# Nanobody substitutions at the surface of a GNAT acetyltransferase

The surface this nanobody covers has two parts: a helical patch where leucines lie among lysines and glutamines, and an adjoining loop that offers backbone groups and polar side chains. It belongs to a GNAT family acetyltransferase from Bacillaceae.

Target sequence: MSYVIKKEVPSFEQFAALHEASGLHKSKKGNYTKEQLFEAAANSWFRVGIYDNEQLIAFGRMISDGIYQALICDVMVDPSYQNKGLGKQIIQELLTKCQESGIESIQLFAAKGKHHFYKKLGFQEREEDAPGMSLVM

Starting nanobody: QLQLVESGGGLVQAGGSLRLSCTASGSSFAMGWFRQGPGKEREFVAVIYIAIELIQYVDSVKGRFTISRDNAKNTLYLQMNSLKSEDTAVYYCAAKKGAGQREFEYWGKGTRVTVSS

Predicted starting complex, target first:
Amino acid sequence: MSYVIKKEVPSFEQFAALHEASGLHKSKKGNYTKEQLFEAAANSWFRVGIYDNEQLIAFGRMISDGIYQALICDVMVDPSYQNKGLGKQIIQELLTKCQESGIESIQLFAAKGKHHFYKKLGFQEREEDAPGMSLVM
Amino acid sequence: QLQLVESGGGLVQAGGSLRLSCTASGSSFAMGWFRQGPGKEREFVAVIYIAIELIQYVDSVKGRFTISRDNAKNTLYLQMNSLKSEDTAVYYCAAKKGAGQREFEYWGKGTRVTVSS
């Protein structure tokens, strides 16, 4: 079966189903509703989804200034579709958009257990003396 | 120290084809081709980002040139079809060893391609 790649915003139902199936909500802190999470995805600078018929089976999005920096967010693959290269394909589409836009600084925060996936794709951890910094309000 | 050795250059008539090869002594993050024509500055031709398998070409070669790689041999190829006189140049293989590097750090000595009319 061929999967279809689309860059349009998915339906709320498609997004919510994938978000729930992927377990991404379990690794985040905060009390955001599914509607708020969808609104964040819909308002992203760029997003891409992979579909099996009407089902969204992989997704990723970016926040960007459109000039030199991008942050990759919400990379999700339906667990039933694992090991088919869909995560790699999502990243390829996001990086292609960055190339087309002249954006050279691409960042992400790998979810627990996912750093190996990104390292295999060529991402590298920041140097020990220049870490990422975070704050939870 | 990464070493790059190009081969496959030569004389070819316009409309013809050539395949360039570049063998690398080790792994890298990205490999690509640049060229320098007579009296011109060196220009980008094509790149492959190896692990992610992302490819980019300069517009003037799209549809005519194909970059590819044999990972087992650490060998980069450039298949050049429908060659034009403006493709006459010394072609250089180049590599970035790490993802954080902006510039290509390693360069071969080049292989000459001459396209006659």
């Amino acid at each position: 079966m061929s999967y279809v790649i689309k860059k349009e915003v998915p339906s709320f139902e498609q997004f919510a189903a994938l978000h729930e199936a992927s377990g991404l909500h379990k690794s985040k802190k905060g009390n955001y509703t599914k509607e708020q999470l969808f609104e964040a995805a819909a308002n992203s600078w760029f997003r891409v989804g992979i579909y099996d018929n009407e089902q969204l089976i992989a997704f990723g999005r970016m926040i960007s200034d459109g000039i030199y920096q991008a942050l990759i967010c919400d990379v999700m693959v339906d667990p039933s579709y694992q090991n088919k290269g869909l995560g790699k394909q999502i990243i390829q589409e996001l990086l292609t958009k960055c190339q087309e836009s002249g954006i050279e600084s691409i960042q992400l925060f790998a979810a627990k257990g996912k750093h190996h996936f990104y390292k295999k794709l060529g991402f590298q951890e920041r140097e020990e003396d220049a870490p990422g910094m975070s704050l939870v309000m | 120290q990464l070493q790059l050795v190009e081969s496959g250059g030569g004389l070819v008539q316009a409309g013809g084809s050539l395949r360039l090869s570049c063998t690398a002594s080790g792994s890298s993050f990205a490999m690509g081709w640049f060229r320098q024509g007579p009296g011109k500055e060196r220009e980008f031709v094509a790149v492959i980002y190896i692990a992610i398998e992302l490819i980019q070409y300069v517009d003037s070669v799209k549809g005519r040139f194909t970059i590819s790689r044999d990972n087992a041999k650490n060998t980069l190829y450039l298949q050049m079809n429908s060659l034009k006189s403006e493709d006459t140049a010394v072609y250089y293989c180049a590599a970035k060893k790490g993802a954080g590097q902006r510039e290509f750090e390693y360069w071969g000595k080049g292989t000459r391609v001459t396209v006659s009319s």

The nanobody's 117 residues are numbered sequentially, without an antibody scheme. Structures and binding changes alike are computed rather than measured, and reflect how a model judges each variant's interface.

At the start, binder residues 51 to 54 lie against the helical patch, at target K88, I91, Q92, L95, Q99 and L121. Along the target loop, binder F29 meets G122, while binder A99 and G100 meet Q124.

## L to Y at position 54

Binder L54 rests against target L95 and Q99. Tyrosine here is predicted to impair binding, so leucine stays. The variant cannot be placed on the target with confidence, which leaves a poor fit of the larger ring as only a guess.

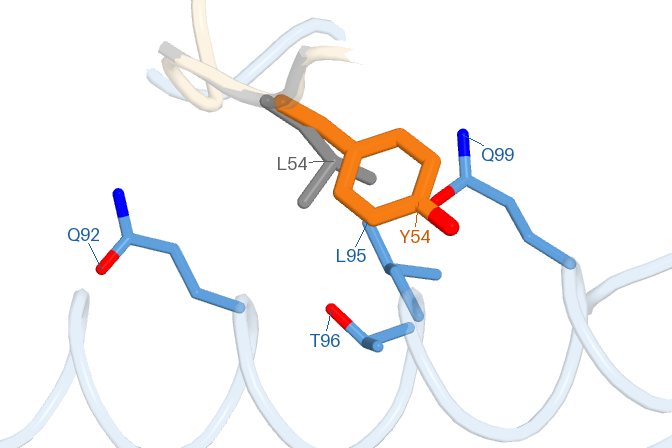
L to Y at position 54, laid onto the earlier design's pose, with the old side chain gray, the new one orange and target Q92, L95, T96 and Q99 blue. Each close-up shows one of several predicted models, with close polar atoms joined by dashes; the discussion ignores those that don't recur across predictions.

## E to R at position 53

Binder E53 forms a salt bridge with target K88. With arginine, predicted binding is weaker, and glutamate is retained. No reliable pose emerges, but the likely cost is exchanging an attractive charge pair for two neighbouring positive charges.

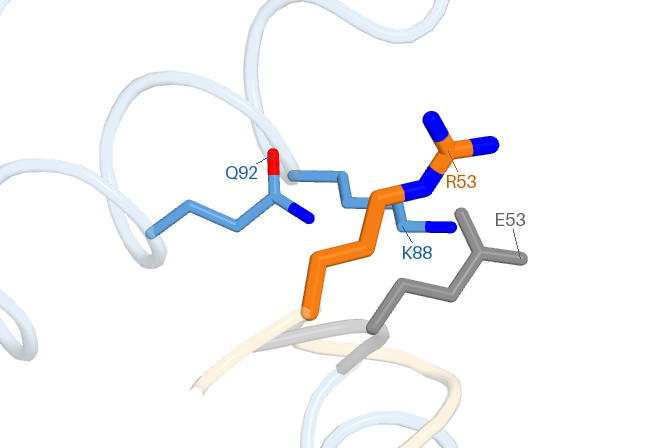
E to R at position 53, with target K88 and Q92.

## A to S at position 99

Binder A99 touches target Q124 and makes a backbone hydrogen bond to it. Serine brings a predicted gain and enters the best design so far. It keeps the backbone bond and adds hydrogen bonds to Q124 and the backbone of target G122. A hydroxyl probably suits this spot because it reaches polar partners while adding little bulk.

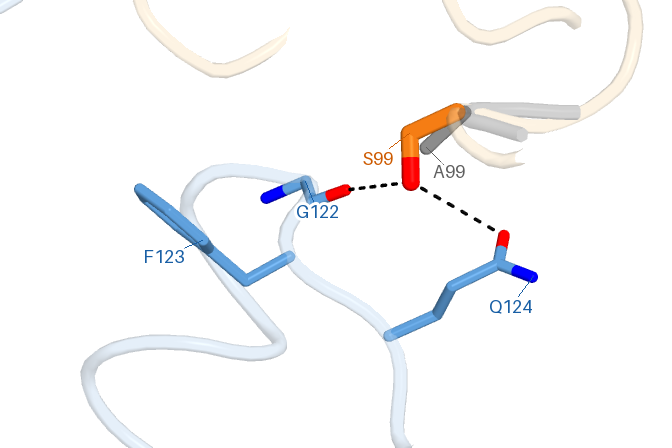
A to S at position 99, with target G122, F123 and Q124.

## A to V at position 51

Binder A51 sits against target L121. Valine is expected to hurt badly and is not kept. The model finds no convincing placement, so crowding by the two extra methyl groups is plausible but unconfirmed.

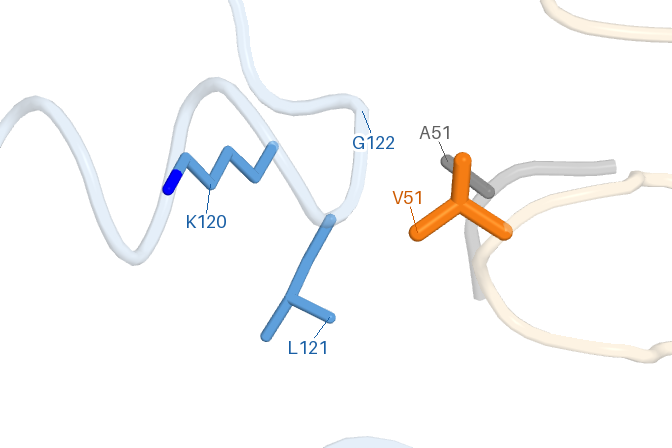
A to V at position 51, with target K120, L121 and G122.

## I to L at position 52

Binder I52 contacts target I91, Q92 and L121, and its backbone hydrogen bonds to Q92. Leucine outperforms it in silico and is carried forward with S99. The backbone bond survives, and the side chain now lies against target L95 and L121. The two residues are the same size, so moving the branch away from the backbone presumably gives a better shape for this nonpolar surface.

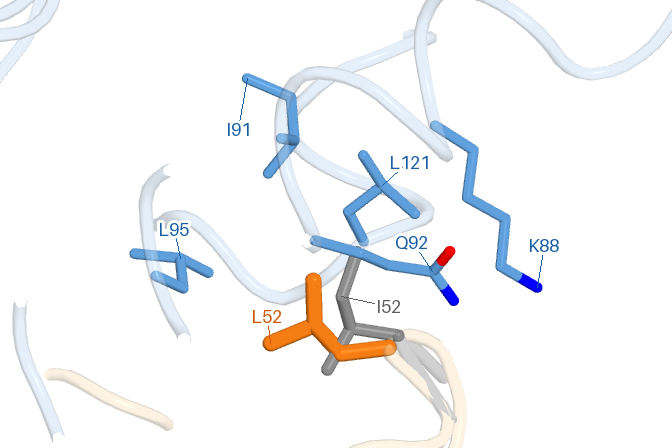
I to L at position 52, with target K88, I91, Q92, L95 and L121.

## G to N at position 98

Binder G98 only grazes target Q124. Asparagine leaves predicted binding essentially unchanged, and glycine stays. The new residue is just as marginal to Q124, apparently giving its amide little to do.

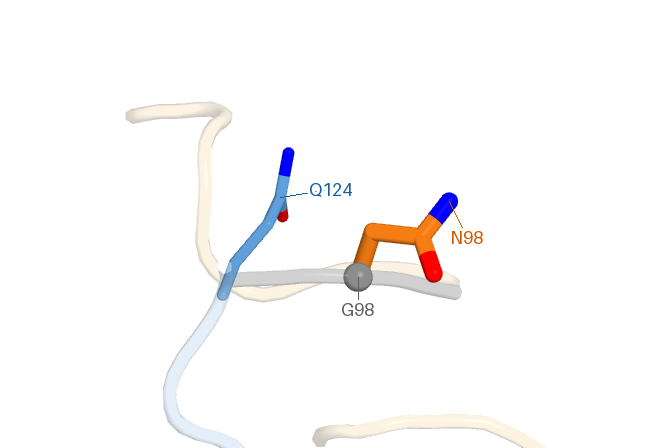
G to N at position 98, with target Q124.

## S to Y at position 99

Binder S99 hydrogen bonds to target G122 and Q124. Tyrosine causes a large predicted loss, so serine remains. There is no trustworthy pose to inspect, though a hydroxyl at the far end of a ring is unlikely to reach the partners that serine uses.

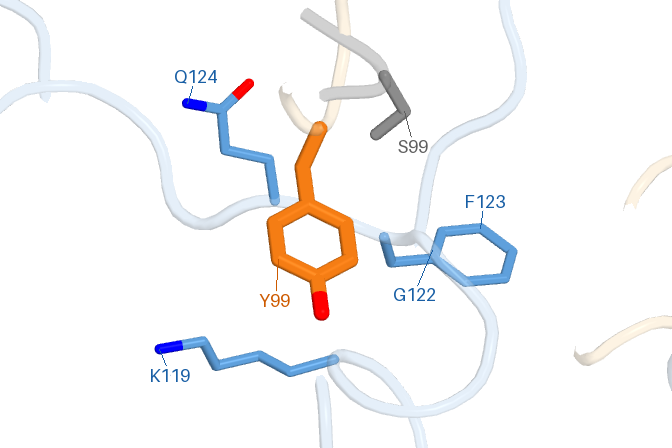
S to Y at position 99, with target K119, G122, F123 and Q124.

## A to I at position 51

In the best design so far, binder A51 touches target L121 and also makes a backbone hydrogen bond to target K88. Predicted binding is far weaker with isoleucine, which is dropped. Both interactions persist, so the contacts do not explain the loss. As with valine, a branch next to the backbone may be hard to accommodate.

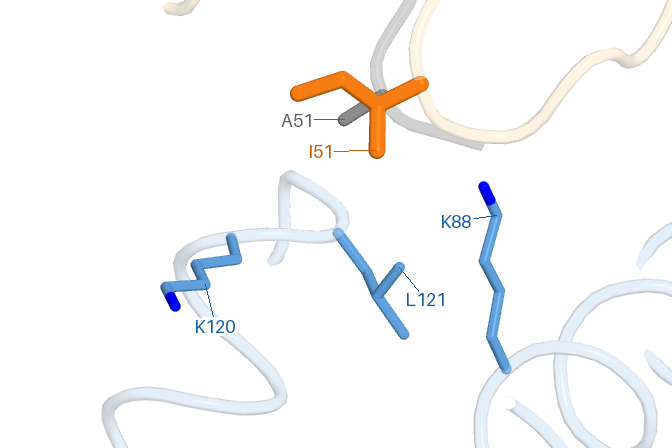
A to I at position 51, with target K88, K120 and L121.

## F to W at position 29

Binder F29 lies against target G122. Tryptophan is predicted to impair binding severely, and phenylalanine stays. The larger ring reaches target L121 as well, while binder Q56 gains contact with target Q99 and binder S99 presses against G122. However, binder A51 leaves L121, and binder S99 and G100 lose their backbone hydrogen bonds to target Q124. The ring seems to win its extra contact by displacing more useful ones.

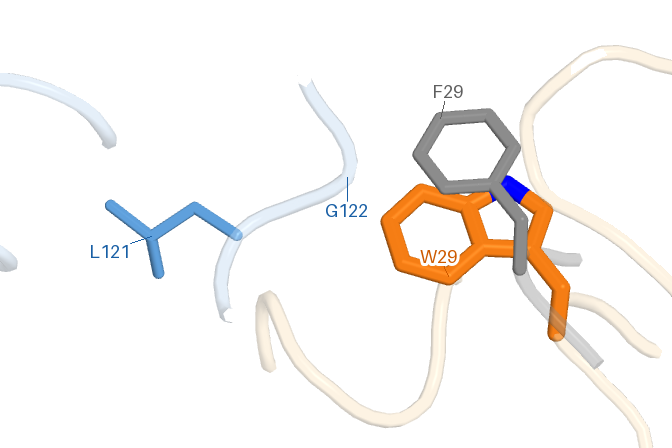
F to W at position 29, with target L121 and G122.

## G to T at position 98

Binder G98 still has only glancing contact with target Q124. Threonine is expected neither to help nor to hurt, and is not adopted. It does settle against Q124, but that contact appears to be worth little.

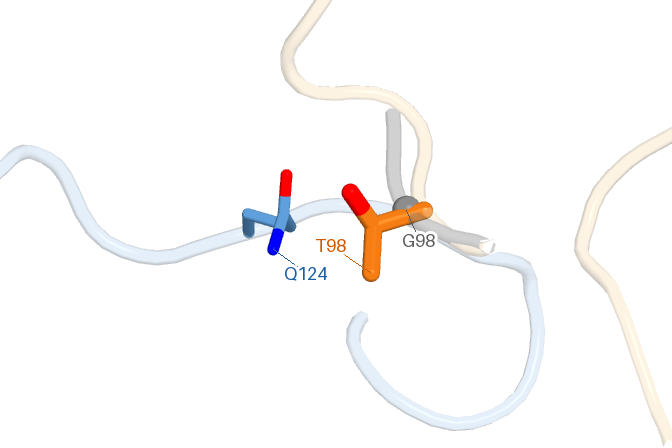
G to T at position 98, with target Q124.

## A to V at position 51, alongside L52

Binder A51 meets target K88 through its backbone and leans on target L121, and valine is now tested with leucine as its neighbour. The variant underperforms by a wide margin in silico, so alanine stays. The local contacts hold, but binder L54 shifts from target Q92 to Q99, and binder S99 moves against target G122 while losing its backbone bond to Q124. Added bulk here may disturb how the whole nanobody sits.

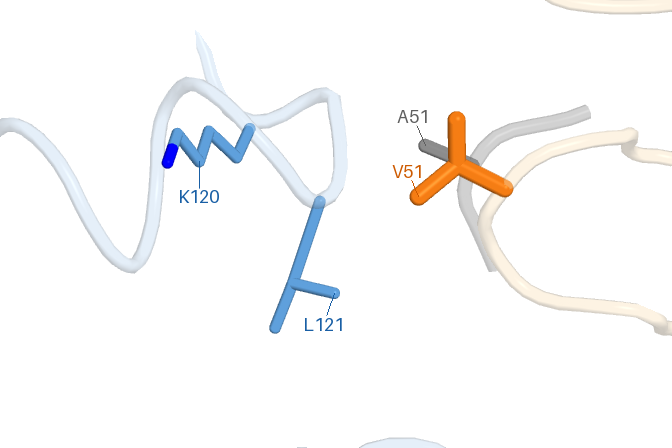
A to V at position 51, with target K120 and L121.

## L to H at position 54

Binder L54 now rests on target Q92 and L95. Histidine gives a steep predicted loss and is set aside, with its placement too uncertain to interpret. Taken with tyrosine, this suggests that the helix prefers an aliphatic side chain to a rigid ring bearing polar atoms.

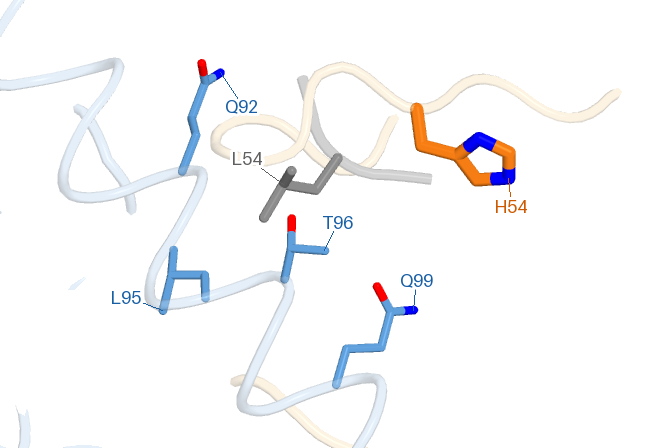
L to H at position 54, with target Q92, L95, T96 and Q99.

## G to L at position 100

Binder G100 makes a backbone hydrogen bond to target Q124. Leucine is predicted to improve binding and joins L52 and S99 in the best design so far. The hydrogen bond gives way to packing against target Q124 and E127. Even polar side chains have nonpolar stems, and covering these may more than repay the lost bond.

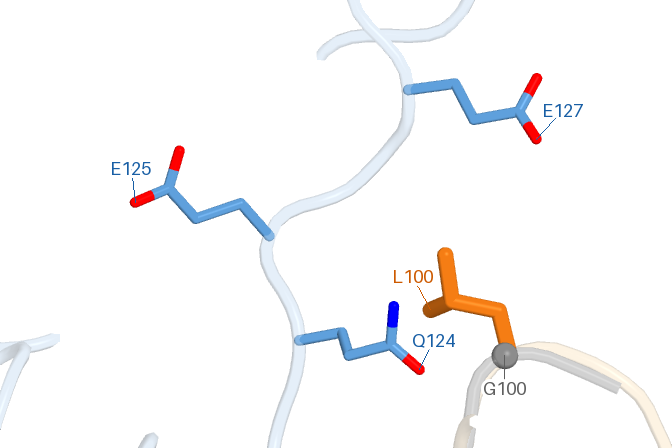
G to L at position 100, with target Q124, E125 and E127.

## G to N at position 98, alongside L100

Binder G98 continues to skim target Q124, and asparagine is tested with L100 present. This time predicted binding is stronger, and N98 is kept. It still scarcely reaches Q124, so direct contacts offer no explanation. Since L100 is the only difference from the earlier asparagine variant, the two residues may cooperate in shaping the binder's loop.

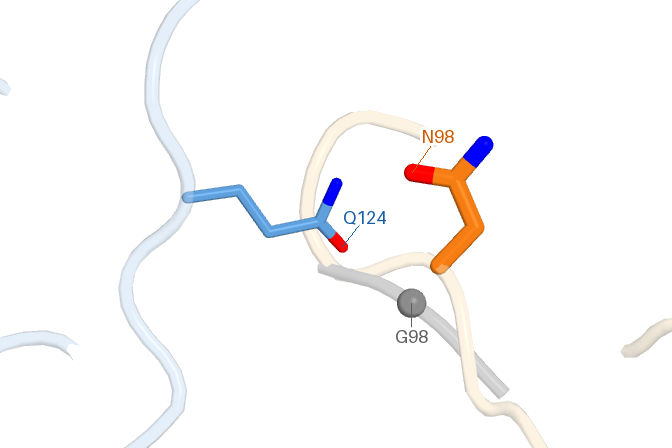
G to N at position 98, beside target Q124.

## A to V at position 51, alongside N98 and L100

Binder A51 retains its backbone bond to target K88 and its contact with target L121. In this setting valine is again expected to hurt greatly, and alanine remains. Both contacts survive and reveal no cause, but the repeated result suggests a limit on size or branching that the other substitutions do not relieve.

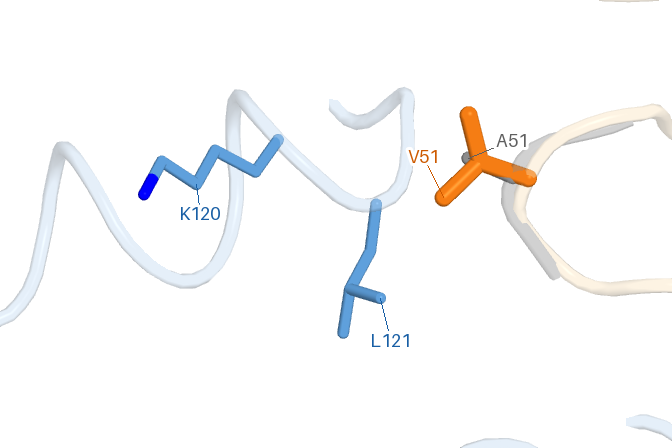
A to V at position 51, beside target K120 and L121.

## S to Q at position 99

Binder S99 links target G122 and Q124 through hydrogen bonds. Predicted binding falls sharply with glutamine, so serine is retained. Glutamine touches both residues and keeps the bonds involving backbone atoms, but lacks serine's side-chain bond to Q124. Like tyrosine, it is probably too long for the geometry that serine satisfies.

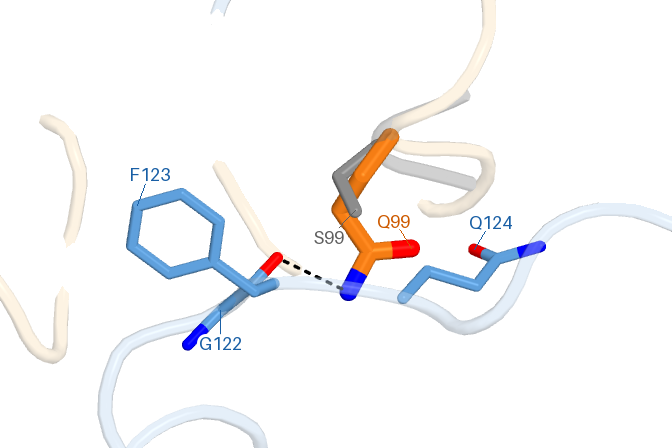
S to Q at position 99, with target G122, F123 and Q124.

## L to W at position 52

Binder L52 nestles against target L95 and L121, with a backbone bond to target Q92. Tryptophan produces a large predicted loss and is not kept. It preserves those interactions, adds packing against Q92 and hydrogen bonds to the L121 backbone, while binder Q56 reaches target Q99. Yet the salt bridge from binder E53 to target K88 disappears. The likely reading is that making room for the indole costs more than its new contacts return.

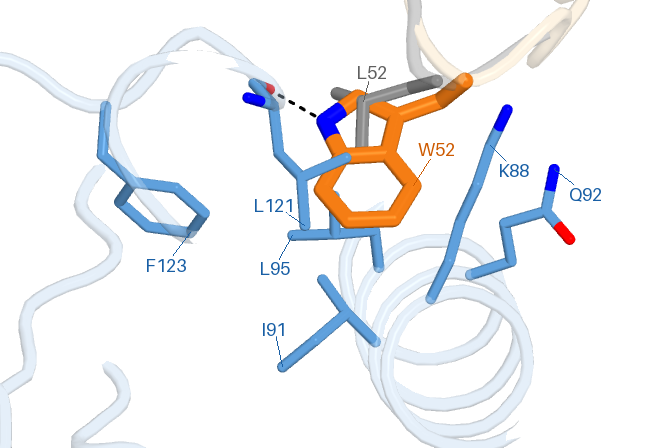
L to W at position 52, with target K88, I91, Q92, L95, L121 and F123.

## The substitutions together

The best design overall carries I to L at position 52, G to N at position 98, A to S at position 99 and G to L at position 100. Its predicted binding is far stronger than that of the start, and its interface is modelled with confidence.

Final nanobody: QLQLVESGGGLVQAGGSLRLSCTASGSSFAMGWFRQGPGKEREFVAVIYIALELIQYVDSVKGRFTISRDNAKNTLYLQMNSLKSEDTAVYYCAAKKNSLQREFEYWGKGTRVTVSS

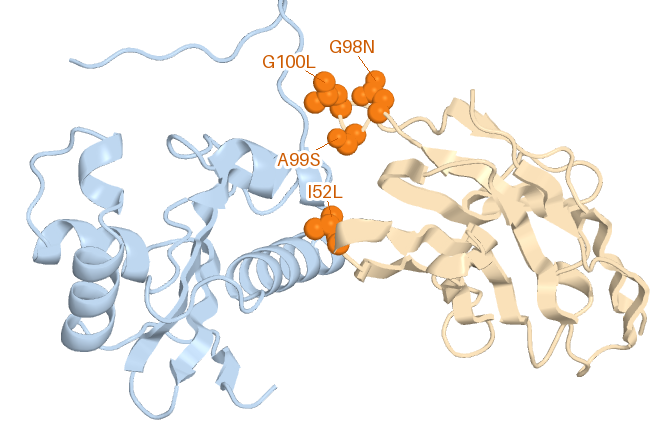
The whole final complex, with the target pale blue, the binder pale orange and the side chains that differ from the start as orange spheres.

On the helical patch, the predictions favor a small alanine at binder position 51 against target L121, leucine at 52 against target L95 and L121, and leucine at 54 against target Q92 and L95. The backbones of binder residues 51 and 52 hydrogen bond to target K88 and Q92 respectively, and an acidic side chain at 53 pairs with K88.

Along the target loop, they favor phenylalanine at binder position 29 over G122, a short hydroxyl side chain at 99 linking G122 and Q124, and leucine at 100, which finally lies against Q124 and R126. Asparagine at binder position 98 shows a predicted benefit only with L100 present. Binder R102 also forms a salt bridge with target E104, though no variant tests its worth.

The predictions argue against branched residues at binder position 51, a positive charge at 53, polar rings at 54, long side chains at 99 and tryptophan at 29 or 52. Added bulk is tolerated at 98 and favored at 100, while elsewhere this target appears to want a close fit that preserves its hydrogen bonds and salt bridges.